Design review of a nanobody against mouse secreted frizzled-related protein 5

The target is the FZ domain of mouse secreted frizzled-related protein 5, a modulator of Wnt signalling. The site consists mostly of loops, which offer hydrophobic side chains, exposed backbone and several charged groups.

Target sequence: SKPPQCLDIPADLPLCHTVGYKRMRLPNLLEHESLAEVKQQASSWLPLLAKRCHSDTQVFLCSLFAPVCLDRPIYPCRSLCEAARAGCAPLMEAYGFPWPEMLHCHKFPLDNDLCIAV

Starting nanobody: AVQLQASGGGFVQPGGSLRLSCAASGFTRITYDMGWFRQAPGKEREFVSAIRASGGSTYYADSVKGRFTISRDNSKNTVYLQMNSLRAEDTATYYCAAGLVVFRGNEDYVQYWGQGTQVTVSS

Predicted complex (target, then binder):
């Protein structure tokens, strides 16, 4: 695999371009190795963000798709995942989309100094 | 863009007090952890204090514990540093900082820096 690299979050990744930090790492925290793969995988989430089911959903998704470029992986805290899931999972279920395994909140650390909190 | 505006510095005698403020503007959907670093002439910039956005947990460098108190007013996106029992060694330029995670002594974790405010403790 390629060594980790940092790049600017591009405007044609609209899920994350406005998230608040400017640089992302690859591979991301979902094991996507290229920006093209990130764009393809992230594109299906844009309609969910447009529904505004929770204010923290963008930060949660972008922490995984376009994680901040630091010397170590920085995960969302479990509480951030739970907030996004609580707001958005009922809507997703109503449209026939279960909350995906890759976003199950037990995968993320309990709140601590080195995860992104709500 | 996020901007951090630090204020409250000045000249004070040893044993005195000052209160620094740092107002943030241009926030996105992220509520950043905030805090302070300082740099004395001829020294490396060092961590002073931080406060977590959620939960309000506070962190202090050993050299300032018991003398400095950090607080925040999230309704105004403003963090405060109450500095009591000031010593000559506290003389420095104080920089406000914001980050996605608690940055403690690691400047690489700071996403945004404010301009410095000077604190001078001298008799």
């Amino acid at each position: 695999s390629k060594p980790p690299q940092c790049l600017d979050i591009p405007a044609d990744l609209p899920l994350c371009h406005t998230v608040g930090y400017k640089r992302m790492r690859l591979p991301n925290l979902l094991e996507h190795e290229s920006l093209a793969e990130v764009k393809q995988q992230a594109s299906s989430w844009l309609p969910l963000l447009a529904k505004r089911c929770h204010s923290d959903t963008q930060v949660f998704l972008c922490s995984l798709f376009a994680p901040v470029c630091l010397d170590r992986p920085i995960y969302p805290c479990r509480s951030l995942c739970e907030a996004a899931r609580a707001g958005c999972a009922p809507l997703m279920e109503a449209y026939g989309f279960p909350w995906p395994e890759m976003l199950h909140c037990h995968k993320f650390p309990l709140d601590n100094d080195l995860c992104i909190a709500v | 863009a996020v901007q951090l505006q630090a204020s409250g510095g000045g000249f004070v005698q040893p044993g005195g007090s000052l209160r620094l403020s740092c107002a943030a503007s241009g926030f996105t959907r992220i509520t950043y952890d905030m805090g302070w670093f300082r740099q004395a002439p001829g020294k490396e910039r060092e961590f002073v204090s931080a406060i977590r956005a959620s939960g309000g947990s506070t962190y202090y460098a050993d050299s300032v514990k018991g003398r400095f108190t950090i607080s925040r007013d999230n309704s105004k996106n403003t963090v405060y540093l109450q500095m009591n029992s000031l010593r000559a060694e506290d003389t420095a330029t104080y920089y406000c900082a914001a980050g996605l995670v608690v940055f403690r002594g690691n400047e690489d974790y700071v996403q945004y820096w404010g301009q410095g405010t000077q604190v001078t403790v001298s008799s």

Nothing here is measured; all structures and binding effects are computational predictions. Numbering runs sequentially along each chain rather than by an antibody scheme, and residues belong to the binder unless marked as the target's.

At the start, I30 in CDR1 rests against target Y21 and V59, while Y32 hydrogen-bonds to the backbone of target G20. R52 and Y59 in CDR2 join V102 and R104 in CDR3 around target D113. L100, V101 and Y109 add hydrophobic contact from CDR3. Each mutant is made from the incumbent, the best design so far, and compared with it.

Introducing G55S+L100V+V102P is predicted to raise binding, and this mutant becomes the incumbent. Position 55 in CDR2 makes no lasting contact before or after. The shorter V100 keeps target V68 and trades target Y21 for I116. P102 still lies against target D113 but, lacking an amide hydrogen, gives up the backbone hydrogen bond. Elsewhere, R52 gains a salt bridge to target D113, and T31 meets target V118. This comparison cannot assign credit to any one mutation.

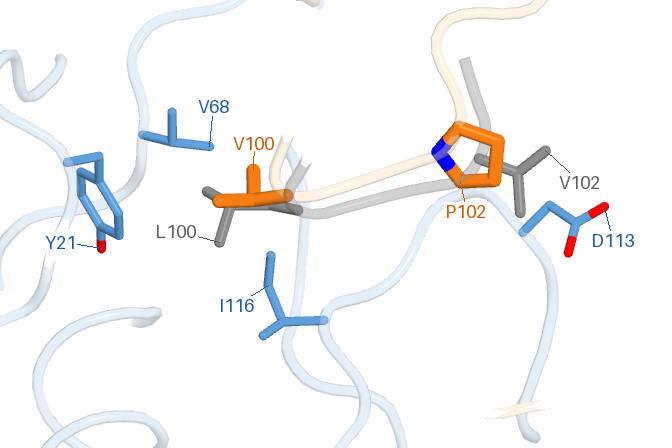
L100V and V102P near target Y21, V68, D113 and I116, with old side chains gray, new ones orange and target residues blue. In every panel, a dashed line is a polar contact in that particular model; the text counts only contacts that most of the models share.

R29H+P102E+Y109I within the binding region strongly disfavors predicted binding. In the incumbent, R29 touches target S55, P102 touches target D113, and Y109 engages target L70, D71 and R72. The mutant cannot be placed reliably, so its contacts are unknown. An acid beside target D113 and the loss of the tyrosine's hydrogen bonds are both plausible causes.

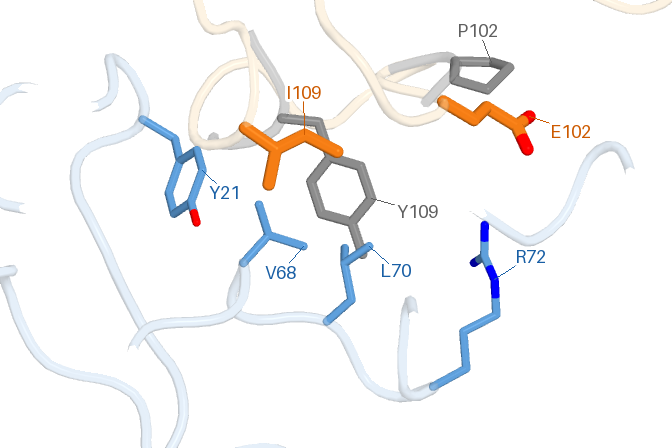
Y109I and P102E with target Y21, V68, L70 and R72, the old binder laid onto the new pose.

Judged against the incumbent, the R52Y mutant's modelled hold is neither firmer nor looser, and R52 stays. Arginine forms a salt bridge with target D113 and hydrogen-bonds to the backbone of target N112 and C115, whereas tyrosine only grazes that aspartate. Y59 and R104 also lose their polar links to it. A new salt bridge from R29 to target D56 may compensate.

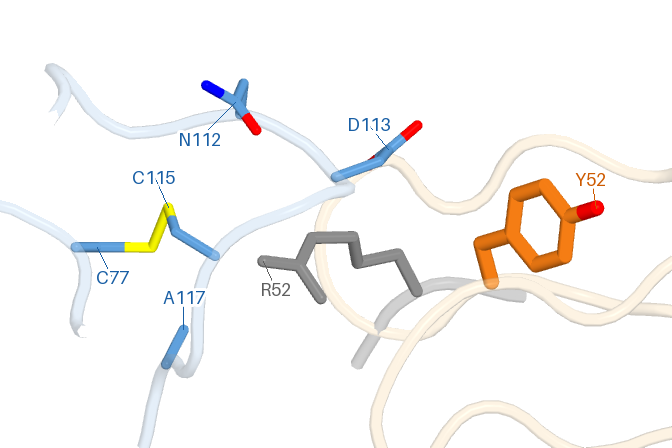
R52Y with target C77, N112, D113, C115 and A117.

With V101I, the binder is predicted to perform like the incumbent, so valine is kept. The longer CDR3 side chain retains target L114 and also reaches target L70 and I74. This hydrophobic patch seems to have room for an extra carbon without rewarding it.

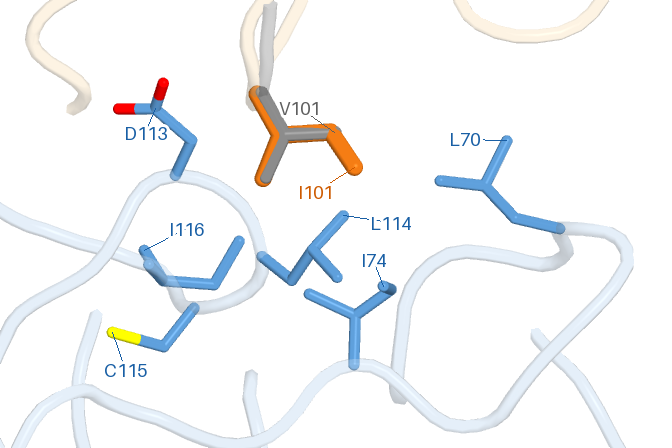
V101I among target L70, I74, L114, C115 and I116.

Introducing T31I is expected to lower binding sharply. Threonine sits against target V118, but isoleucine finds no stable partner and the binder shifts. T28 loses target V19 and G20, which F27 takes over. The larger, nonpolar side chain may be incompatible with the way CDR1 is seated.

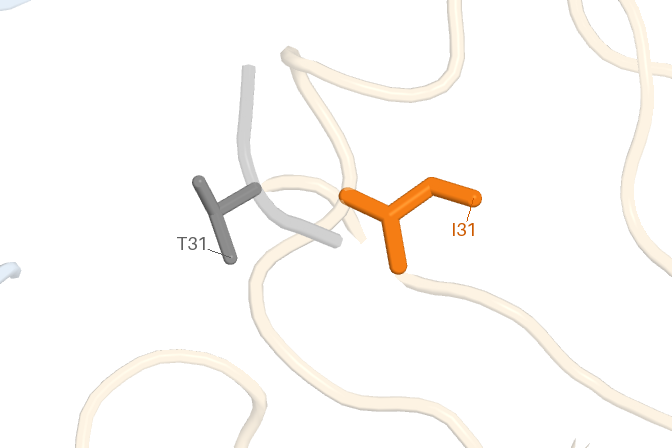
T31I, with the old binder laid onto the new pose and no target residue close enough to draw.

Y109Q in CDR3 disfavors computed binding. Glutamine still touches target L70, but loses the packing against target D71 and the hydrogen bonds to target D71 and R72. Polarity alone appears insufficient here: the ring probably supplies both a broad surface and the reach to position its hydroxyl.

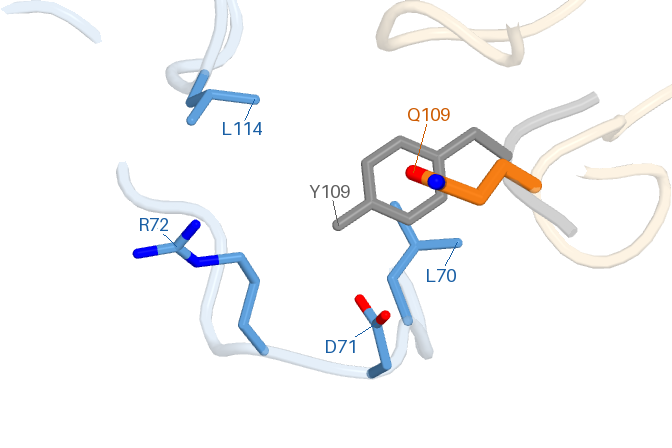
Y109Q with target L70, D71, R72 and L114.

Against the incumbent, the V100L mutant's predicted hold is far looser. Restoring leucine returns the contact from target I116 to Y21, with target V68 retained, and Y32 loses its hydrogen bond to target G20. This reversal isolates position 100 and suggests that valine contributes to the earlier combined gain, perhaps because its compact shape lets CDR1 settle alongside.

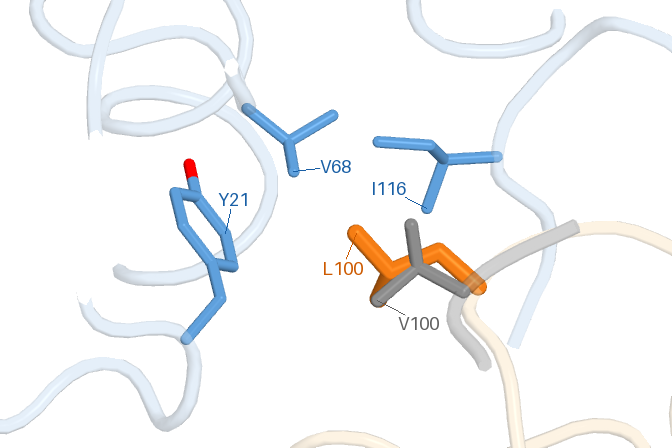
V100L with target Y21, V68 and I116.

With Y112I, the binder slightly outperforms the incumbent in predicted binding and replaces it. Tyrosine at this end of CDR3 hydrogen-bonds to the backbone of target G20, while isoleucine has no persistent contact. T28 and T31 also lose packing. The contacts do not explain the small gain, though they suggest that this hydrogen bond is dispensable.

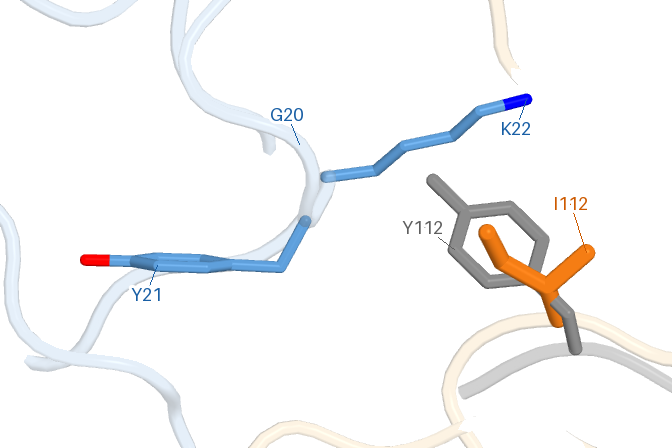
Y112I near target G20, Y21 and K22.

Introducing T31V is predicted to lower binding greatly. T31 now only brushes target A117 and V118, and valine holds on to neither. The binder shifts, separating I30 from target Y21 and breaking the bond from Y32 to target G20. Valine is about the size of threonine, so the missing hydroxyl is a likelier reason than bulk for both T31V and T31I, although no hydrogen bond from it to the target is evident.

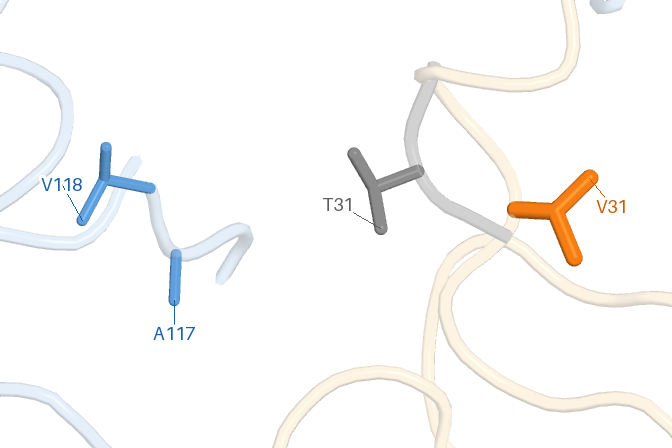
T31V with target A117 and V118.

Y32Q in CDR1 strongly disfavors modelled binding. Glutamine exchanges the hydrogen bond to the backbone of target G20 for one to target A117, against which it also packs. I30 loses target Y21, and R52 loses its bonds to target N112 and C115. The tyrosine may therefore help align both CDR1 and CDR2 on the site.

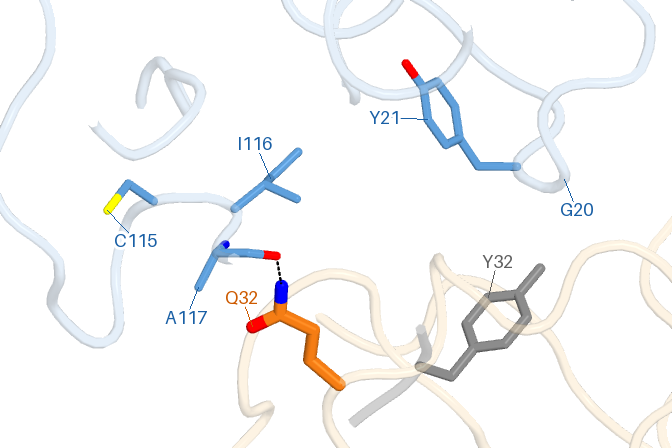
Y32Q with target G20, Y21, C115, I116 and A117.

Compared with the incumbent, the V101H mutant's computed hold is much looser. Valine nestles against target L114 and C115, whereas the histidine mutant has no dependable placement. Since isoleucine is tolerated, the likely difficulty is fitting a wider, polar ring into an aliphatic patch.

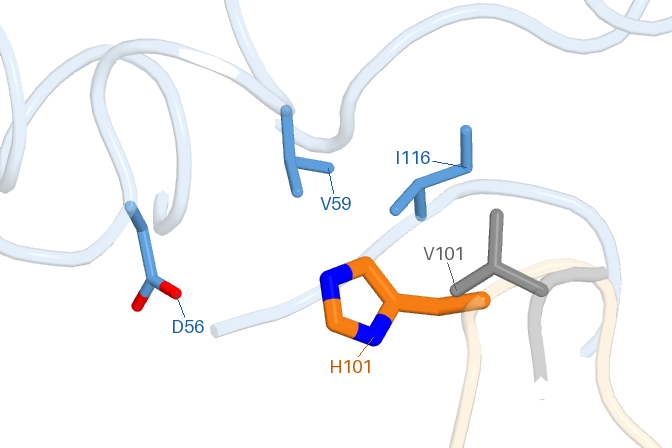
V101H with target D56, V59 and I116, the old binder laid onto the new pose.

With P102V, the binder is predicted to outperform the incumbent, and the mutation is carried forward. Both residues pack against target D113, but valine restores the backbone-to-backbone hydrogen bond, which probably accounts for the gain. V100 also picks up target Y21, while R52 loses its salt bridge. Proline thus seems to have been a liability within an otherwise favorable combination.

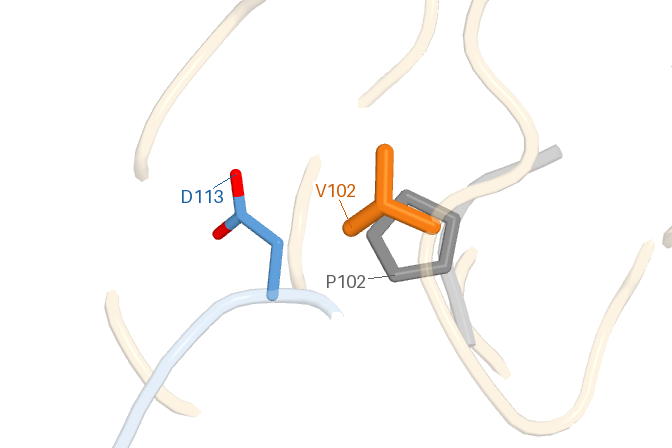
P102V beside target D113.

Introducing R52K is expected to lower binding. Lysine keeps the charge, the contact with target D113 and the bond to the backbone of target C115, but loses the bond to target N112. That loss is an incomplete explanation, because tyrosine gives up more on an earlier incumbent at no clear cost.

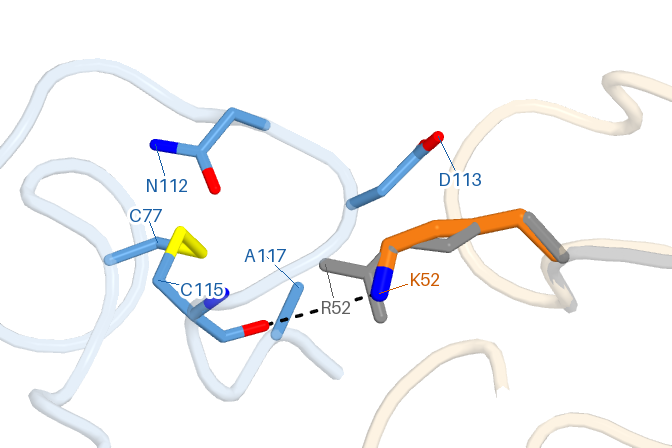
R52K with target C77, N112, D113, C115 and A117.

R29E in CDR1 heavily disfavors predicted binding. Arginine only skims target V19, S55, Q58 and V59, whereas glutamate packs against target Q58 and makes a backbone hydrogen bond with target V19. However, V100 loses target Y21, Y109 loses target D71, and D108 comes close to that same acid. The charge reversal may unsettle the wider interface, possibly through repulsion from nearby target D56.

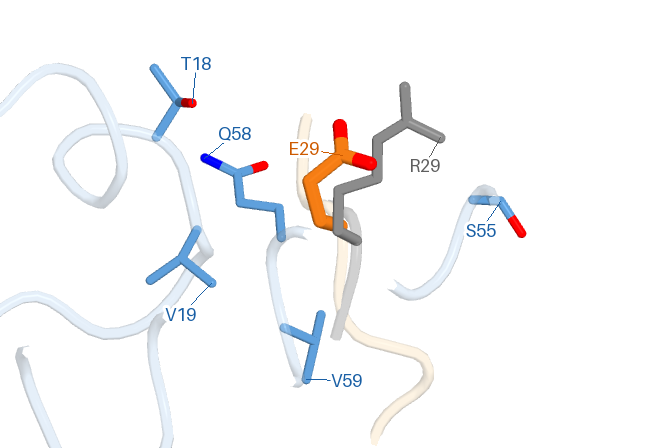
R29E with target T18, V19, S55, Q58 and V59.

The best design overall is the incumbent left by P102V, which differs from the start by G55S+L100V+Y112I. It is predicted to bind far better than the starting nanobody, and its interface is modelled with confidence.

Final nanobody: AVQLQASGGGFVQPGGSLRLSCAASGFTRITYDMGWFRQAPGKEREFVSAIRASSGSTYYADSVKGRFTISRDNSKNTVYLQMNSLRAEDTATYYCAAGVVVFRGNEDYVQIWGQGTQVTVSS

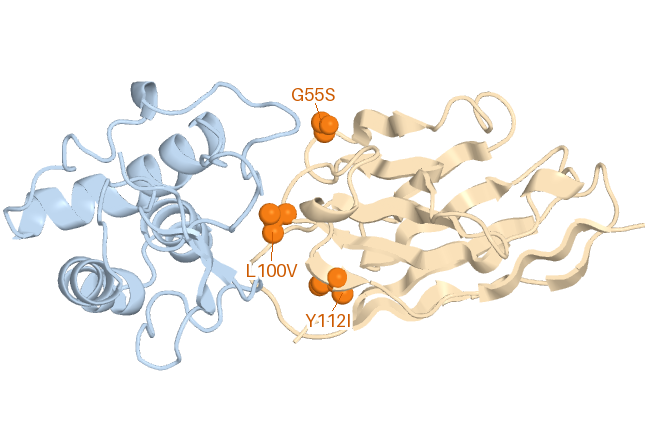
The final complex, with the target pale blue, the binder pale orange and side chains that differ from the start as orange spheres.

The predictions favor compact hydrophobic residues in the core of CDR3. Position 100 prefers valine to leucine against target Y21, V68 and I116. Position 101 accepts valine or isoleucine beside target L114, and position 102 does best with valine, whose backbone can pair with target D113. R52, Y59 and R104 surround that aspartate, though the latter two are untested and tyrosine is tolerated at 52. Tyrosine at 109 suits target L70, D71 and R72. Isoleucine at 112 helps slightly, and the effect of S55 alone is unknown.

In CDR1, the favored arrangement has I30 against target V19, Y21 and V59, threonine at 31, and Y32 bonded to the backbone of target G20. The predictions argue against glutamate at 29, valine or isoleucine at 31, glutamine at 32 or 109, lysine at 52, histidine at 101 and proline at 102. Positions 29 and 31 deserve particular care, because they matter to predicted binding even when they hardly touch the target.